Mutating a minibinder against a Paracoccaceae carrier domain

The target was a carrier domain-containing protein from Paracoccaceae, possibly a single domain of it: MTKLDADQVIAWTTKYLTDFLDLPPEAFDLDAEFAALGLDSVDSVIIGGAFEETFNCEIDATLFLRNANLRSLIDDLRQSGLVA

The starting design was a 94-residue minibinder: EDDDDDELVRLRAVLRKLLAQAKDDEDDEEINQDLKDLIIDIIDTLIEKAEKDDDGDDDIIEKLESLLPKVENAPDDPESLTDALEELIDILAD

Here is the predicted structure of the unmutated complex.
Amino acid sequence: MTKLDADQVIAWTTKYLTDFLDLPPEAFDLDAEFAALGLDSVDSVIIGGAFEETFNCEIDATLFLRNANLRSLIDDLRQSGLVA
Amino acid sequence: EDDDDDELVRLRAVLRKLLAQAKDDEDDEEINQDLKDLIIDIIDTLIEKAEKDDDGDDDIIEKLESLLPKVENAPDDPESLTDALEELIDILAD
């Protein structure tokens, strides 16, 4: 299984969330809290599904819920072996 | 324009994946507890979203509000979790 590049995940997630929440890209950095940006539990599950289809991988449905920001999410994916 | 349909389809697909996970991981109580908490959180959020929408479907809100205490009071076992997921998926299919 080919591991994903963290920069790809960061770029994709940032674009998805800015489009979804109608936010400027400057609103996102690695430490911006998803909940403070308006992401709810339903959104988190939907984004997780979109992630799986985009990267043709399988992730835990709780991934975006248990990680408060993008930095934590990348660390989680590295622990699970999906991100280099 | 087509985005709303895609989001609902994706939500149902993720719920079906969670259902399969609950059936496969029957013996793991930590996963079952995490899954129960996730289901409760999703139902709460769906109720809030539907209540904020002026065009919200009162029938769906009533179904979700009826389902929520059933999940909250259910035992932490795989059969209860799969039942809750199946009912949630049925509500969203309407």

The site on the target was mostly helical, with hydrophobic F20, V42, V45, I46, A61 and L65, small S41, G49 and A50, and acidic D40, D43, E52, E53 and E58. The binder faced it with its first two helices. All structures and effects described here were computed from a structural model, and however plausible, they remain unverified by experiment. Each mutant was compared with the template, meaning the best design up to that point, beginning with the starting design.

L18M left the predicted affinity about as it was. L18, in the binder's first helix, rested against target A61, and methionine did the same. Either flexible or branched hydrophobic bulk apparently served here, and the template kept its leucine.

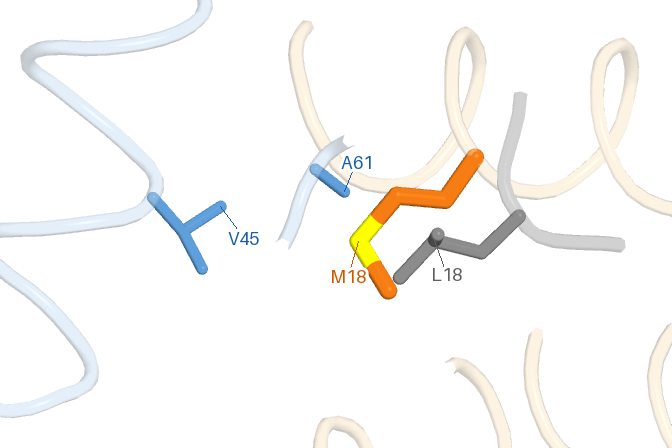
L18M is shown with target V45 and A61, with the old side chain in gray, the new one in orange and target residues in blue. In every panel, a dashed line is a polar contact in that particular model; the text counts only contacts that most of the models share.

For D41N+K49E, the predicted affinity declined. In the binder's second helix, D41 had hydrogen-bonded to target S41, while K49 had formed salt bridges with target D40 and D43 and lain against V42. The mutant could not be placed reliably, so its contacts were unknown. A glutamate facing aspartates suggested repulsion, but this pair could not separate the two mutations. Neither was kept.

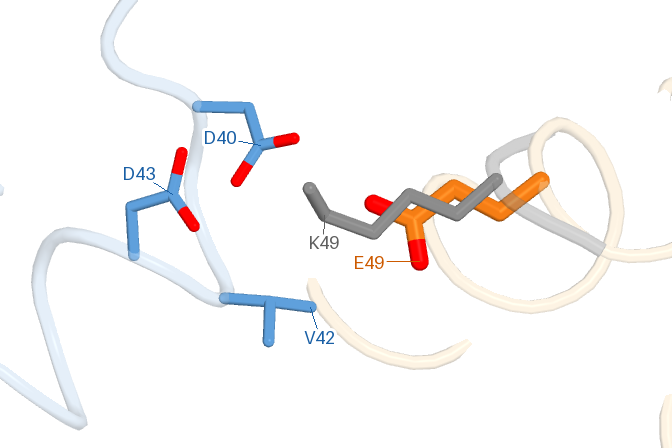
K49E is shown with target D40, V42 and D43.

K17Q+L38Q compromised the modelled affinity. K17, in the first helix, gave up its salt bridge with target E52, and the neutral glutamine lay against A61 instead. L38, in the second, had nestled against target V45 and L65, whereas glutamine only grazed L65 and R66. The binder shifted, and its R10 lost contact with target I46, although its L11 and V14 gained contacts with V45 and A61 respectively. The lost charge pair, the lost hydrophobic contact or both could have been responsible, and the template stayed.

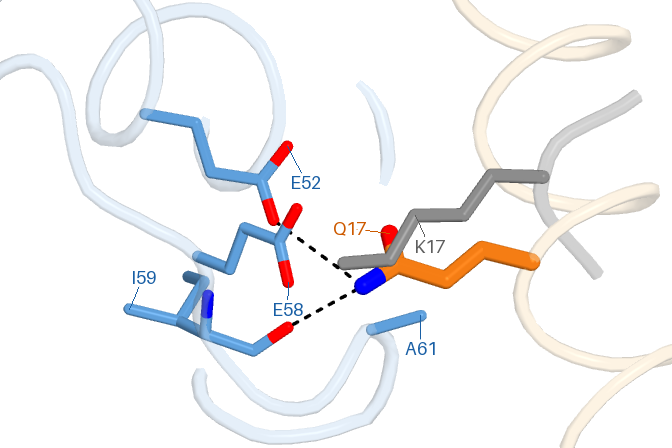
K17Q is shown with target E52, E58, I59 and A61.

With I42R+L46F, the binder was predicted to bind far less readily. These second-helix residues had covered a hydrophobic patch, I42 against target V45 and L46 against target V42. No trustworthy placement emerged for the mutant. Burying arginine's charge against valine would be costly, and a rigid phenyl ring might not have fitted, but neither was tried alone. Both were discarded.

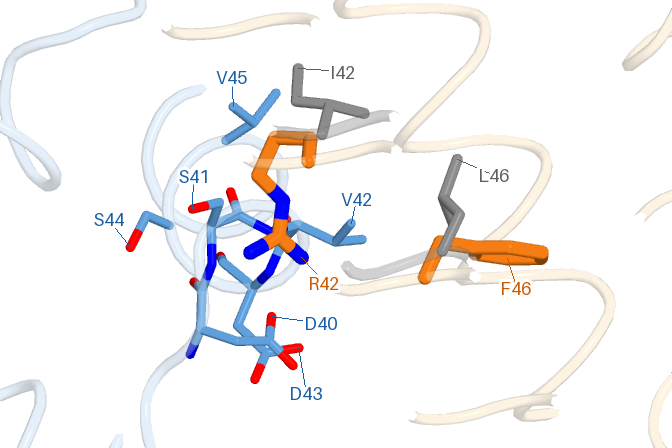
I42R+L46F, laid onto the earlier design's pose, is shown with target D40, S41, V42, D43, S44 and V45.

L46M made no clear difference to the predicted affinity. Methionine only brushed target V42, where leucine had sat firmly, while binder L11 gained a contact with target V45. The position seemed to tolerate a flexible hydrophobic substitute, but the template retained L46.

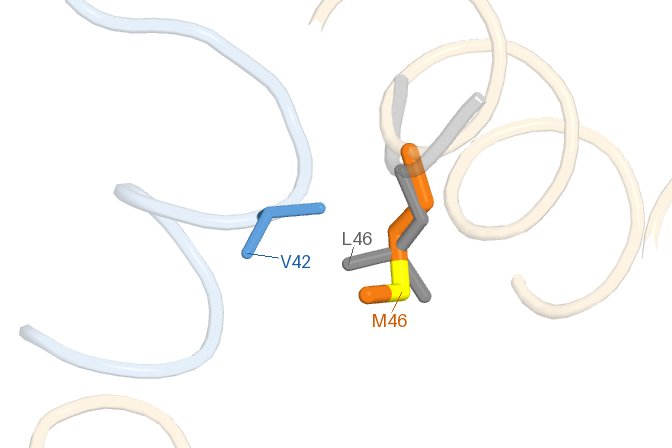
L46M is shown with target V42.

For T45V, the computed affinity held steady. Binder T45, in the second helix, lay against target D40 and V42, and valine preserved both contacts. Valine has nearly the shape of threonine but no hydroxyl, so the hydroxyl probably contributed little. The mutation was not carried forward.

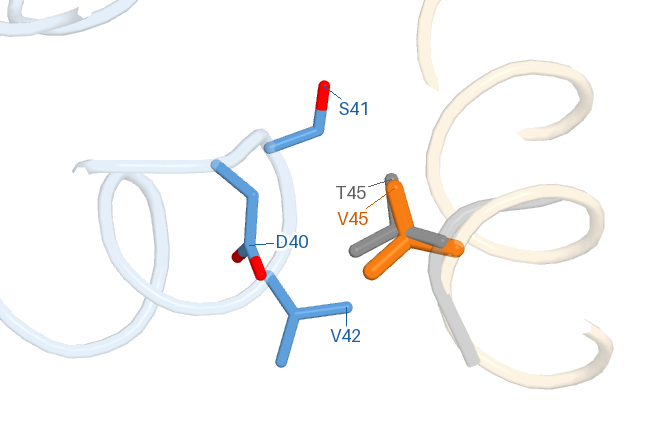
T45V is shown with target D40, S41 and V42.

K49E on its own compromised the predicted affinity. It removed the lysine that had paired with target D40 and D43, and again the binder could not be placed with confidence. The charge reversal was therefore enough to do harm without D41N, most likely because it turned attraction into repulsion. K49 stayed.

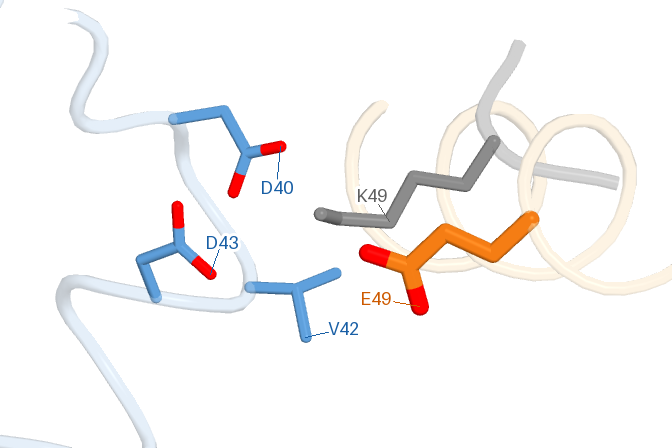
K49E is shown with target D40, V42 and D43.

With V14A, the binder was expected to bind much as before. Alanine at this first-helix position still reached target V45, and binder K17 gained close contact with target E52. In this template the smaller side chain seemed sufficient, but it offered no advantage and valine was retained.

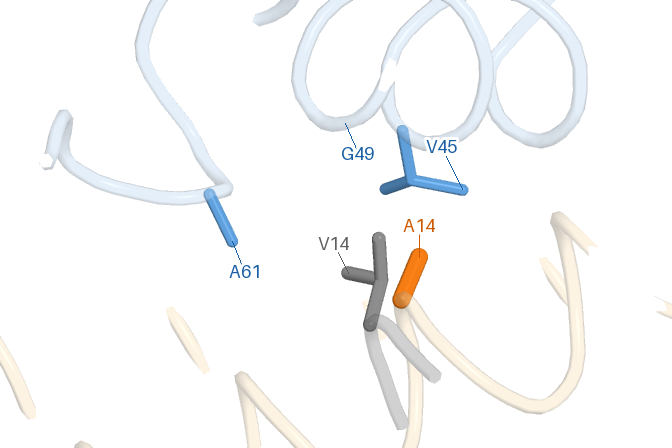
V14A is shown with target V45, G49 and A61.

R10I improved the predicted affinity. R10, in the first helix, had lain against target I46 and A50 and formed a salt bridge with E53. Isoleucine gave up that bridge and settled against I46 and G49, while binder L38 lost contact with target L65. Glycine has no side chain and leaves a shallow hollow on a helix, which a compact hydrophobic residue may have filled better than arginine. This mutant became the template.

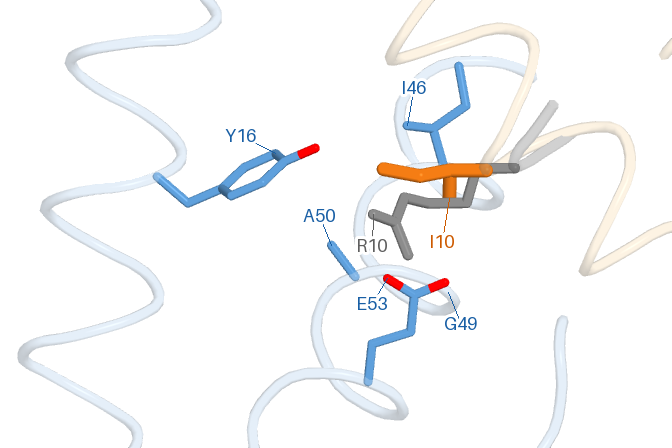
R10I is shown with target Y16, I46, G49, A50 and E53.

For A13R+I42L, the modelled affinity rose. A13, in the first helix, had made no steady contact, but arginine reached the target, forming a salt bridge with E53 and a hydrogen bond to the backbone of G49. E53 thus regained a positive partner, now from a different position. In the second helix, leucine at 42 touched target S41 and V42 as well as the V45 that isoleucine had met, and binder K49 drew against target D40. Both mutations added plausible contacts, so neither could take sole credit. They were carried forward together.

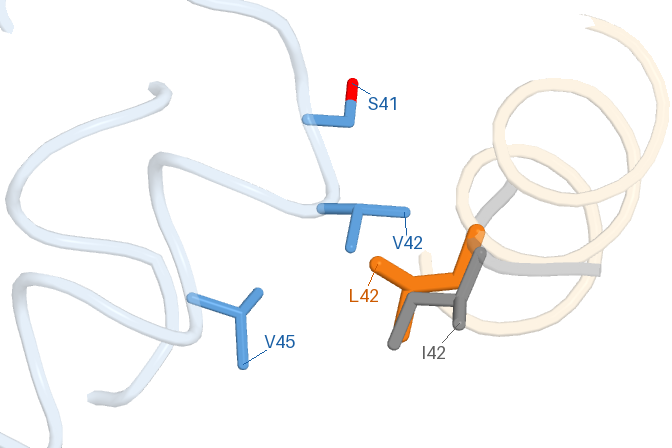
I42L is shown with target S41, V42 and V45.

V14A+Q21K+I31V compromised the computed affinity. This time alanine at 14 only skimmed target V45 and A61. Binder residue 21 traded a faint contact with target E58 for one with D60, and residue 31 had no steady target contact in either form. Along the first helix, E7 lost target F20, I10 lost A50 (which it had reached in the current template) and L11 lost I46. New contacts from binder L38 to target L65 and binder T45 to target S41 evidently did not compensate. A looser first helix was a possible cause, though no single mutation could be blamed, and the template stayed.

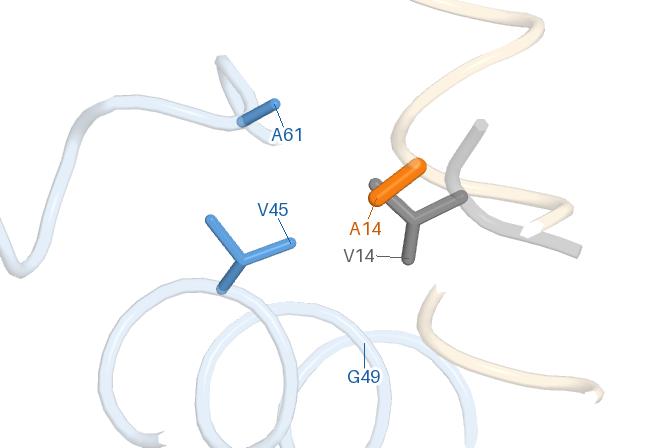
V14A is shown with target V45, G49 and A61.

With L11V, the binder was predicted to bind far less readily. L11, in the first helix, had spanned target V45 and I46, but the shorter valine reached only I46. Its neighbours suffered too: E7 lost target F20, I10 lost A50, and R13 lost its hydrogen bond to G49. Binder L38 and T45 made the same new contacts as in the previous mutant. Leucine's reach seemed to help seat the whole helix, and L11 was retained.

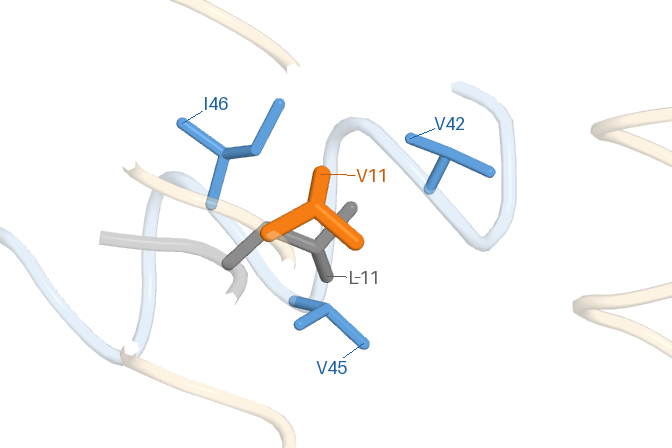
L11V is shown with target V42, V45 and I46.

E1S+G56P+T82I strengthened the predicted affinity. Binder positions 1 and 56 lay in loops and 82 in the fourth helix, and none touched the target steadily before or after. The only interface change was that binder L11 lost contact with target V45, so the contacts did not explain the gain. Proline can stiffen a loop, but any effect on the binder's own fold was conjecture. All three mutations entered the template.

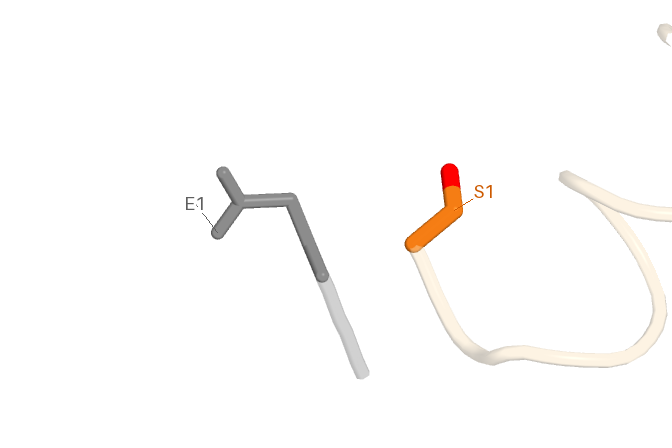
E1S is shown with the old binder laid onto the new pose, with no target residue close enough to be drawn.

For T45D+E51Q, the predicted affinity hardly moved. Aspartate at binder position 45 hydrogen-bonded to both the side chain and backbone of target S41, but it lost contact with V42 and sat near the like charge of D40. Binder D41 now bonded to S41 through a backbone hydrogen bond in place of its earlier one. Q51, in the second helix, made no steady target contact, just as E51 had not. The new bonds and the repulsion may have cancelled, and the template was unchanged.

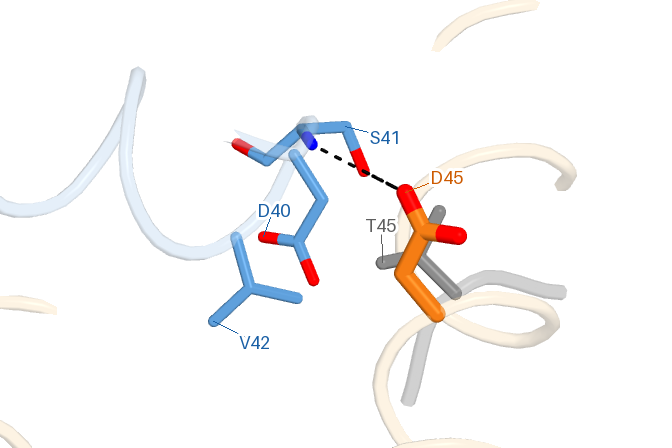
T45D is shown with target D40, S41 and V42.

T45D+D83T also left the modelled affinity essentially unaltered. Binder D45 made the same trade, with hydrogen bonds to target S41 at the price of nearness to D40, while position 83 in the fourth helix stayed clear of the target. The same outcome with a different partner suggested that T45D itself was roughly neutral. Neither mutation was kept.

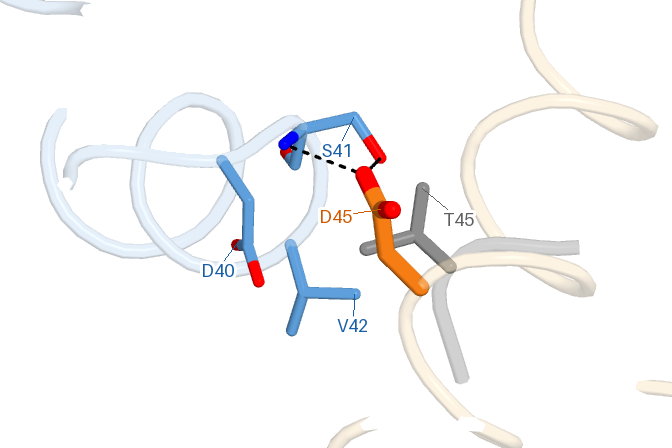
T45D is shown with target D40, S41 and V42.

With D4T+V14A, the binder was expected to bind less readily. Position 4, in the first helix, had no steady target contact either way, and A14 again only grazed target V45 and A61. Binder I10 lost target A50, L42 lost V45, and L11 moved from I46 to V45, while L38 gained L65. V14A had been neutral alone in the starting design but appeared in both of these later, weaker mutants. Valine may have mattered more once its neighbours had changed, although the accompanying mutations left that unproven. The template stayed.

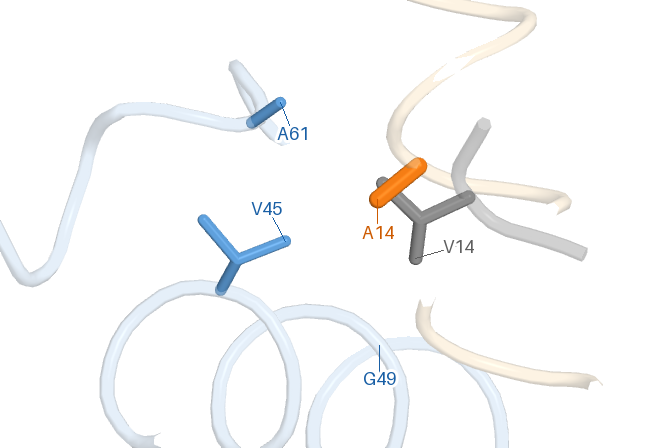
V14A is shown with target V45, G49 and A61.

The best design overall carried E1S+R10I+A13R+I42L+G56P+T82I and was predicted to bind far better than the starting design, with a confidently modelled interface.

Its sequence was: SDDDDDELVILRRVLRKLLAQAKDDEDDEEINQDLKDLIIDLIDTLIEKAEKDDDPDDDIIEKLESLLPKVENAPDDPESLIDALEELIDILAD

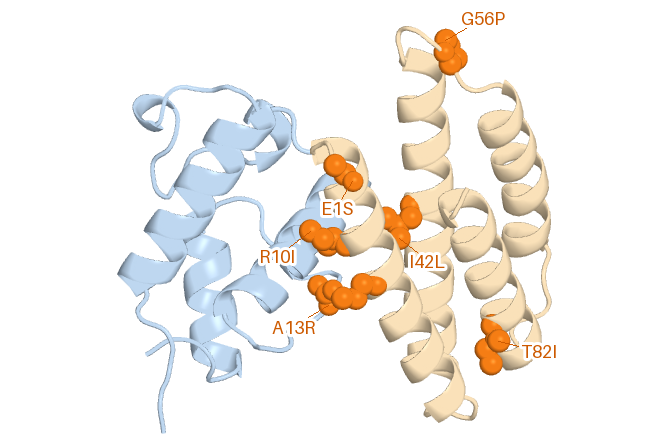
The whole final complex is shown with the target in pale blue, the binder in pale orange and the side chains that differ from the start as orange spheres.

Taken together, the predictions favored a hydrophobic centre with positive charges around it. Target V42, V45 and I46 were best covered by aliphatic side chains: isoleucine at binder position 10, which also reached G49 and A50, leucine at 11, valine at 14, and leucines at 42 and 46. At the rim, the favored design set binder K49 against target D40 and D43, R13 against E52, E53 and the G49 backbone, and K17 against E52. Binder E7 lay against target F20 and I46, and binder D41 hydrogen-bonded to target S41. There was latitude at binder positions 18 and 46, which accepted methionine, and at 45, which accepted valine or aspartate.

The predictions argued most directly against shortening binder L11 or reversing the charge of K49. With less certainty about the individual mutations, they also disfavored arginine at 42 with phenylalanine at 46, glutamines at 17 and 38, and alanine at 14 in the improved interface.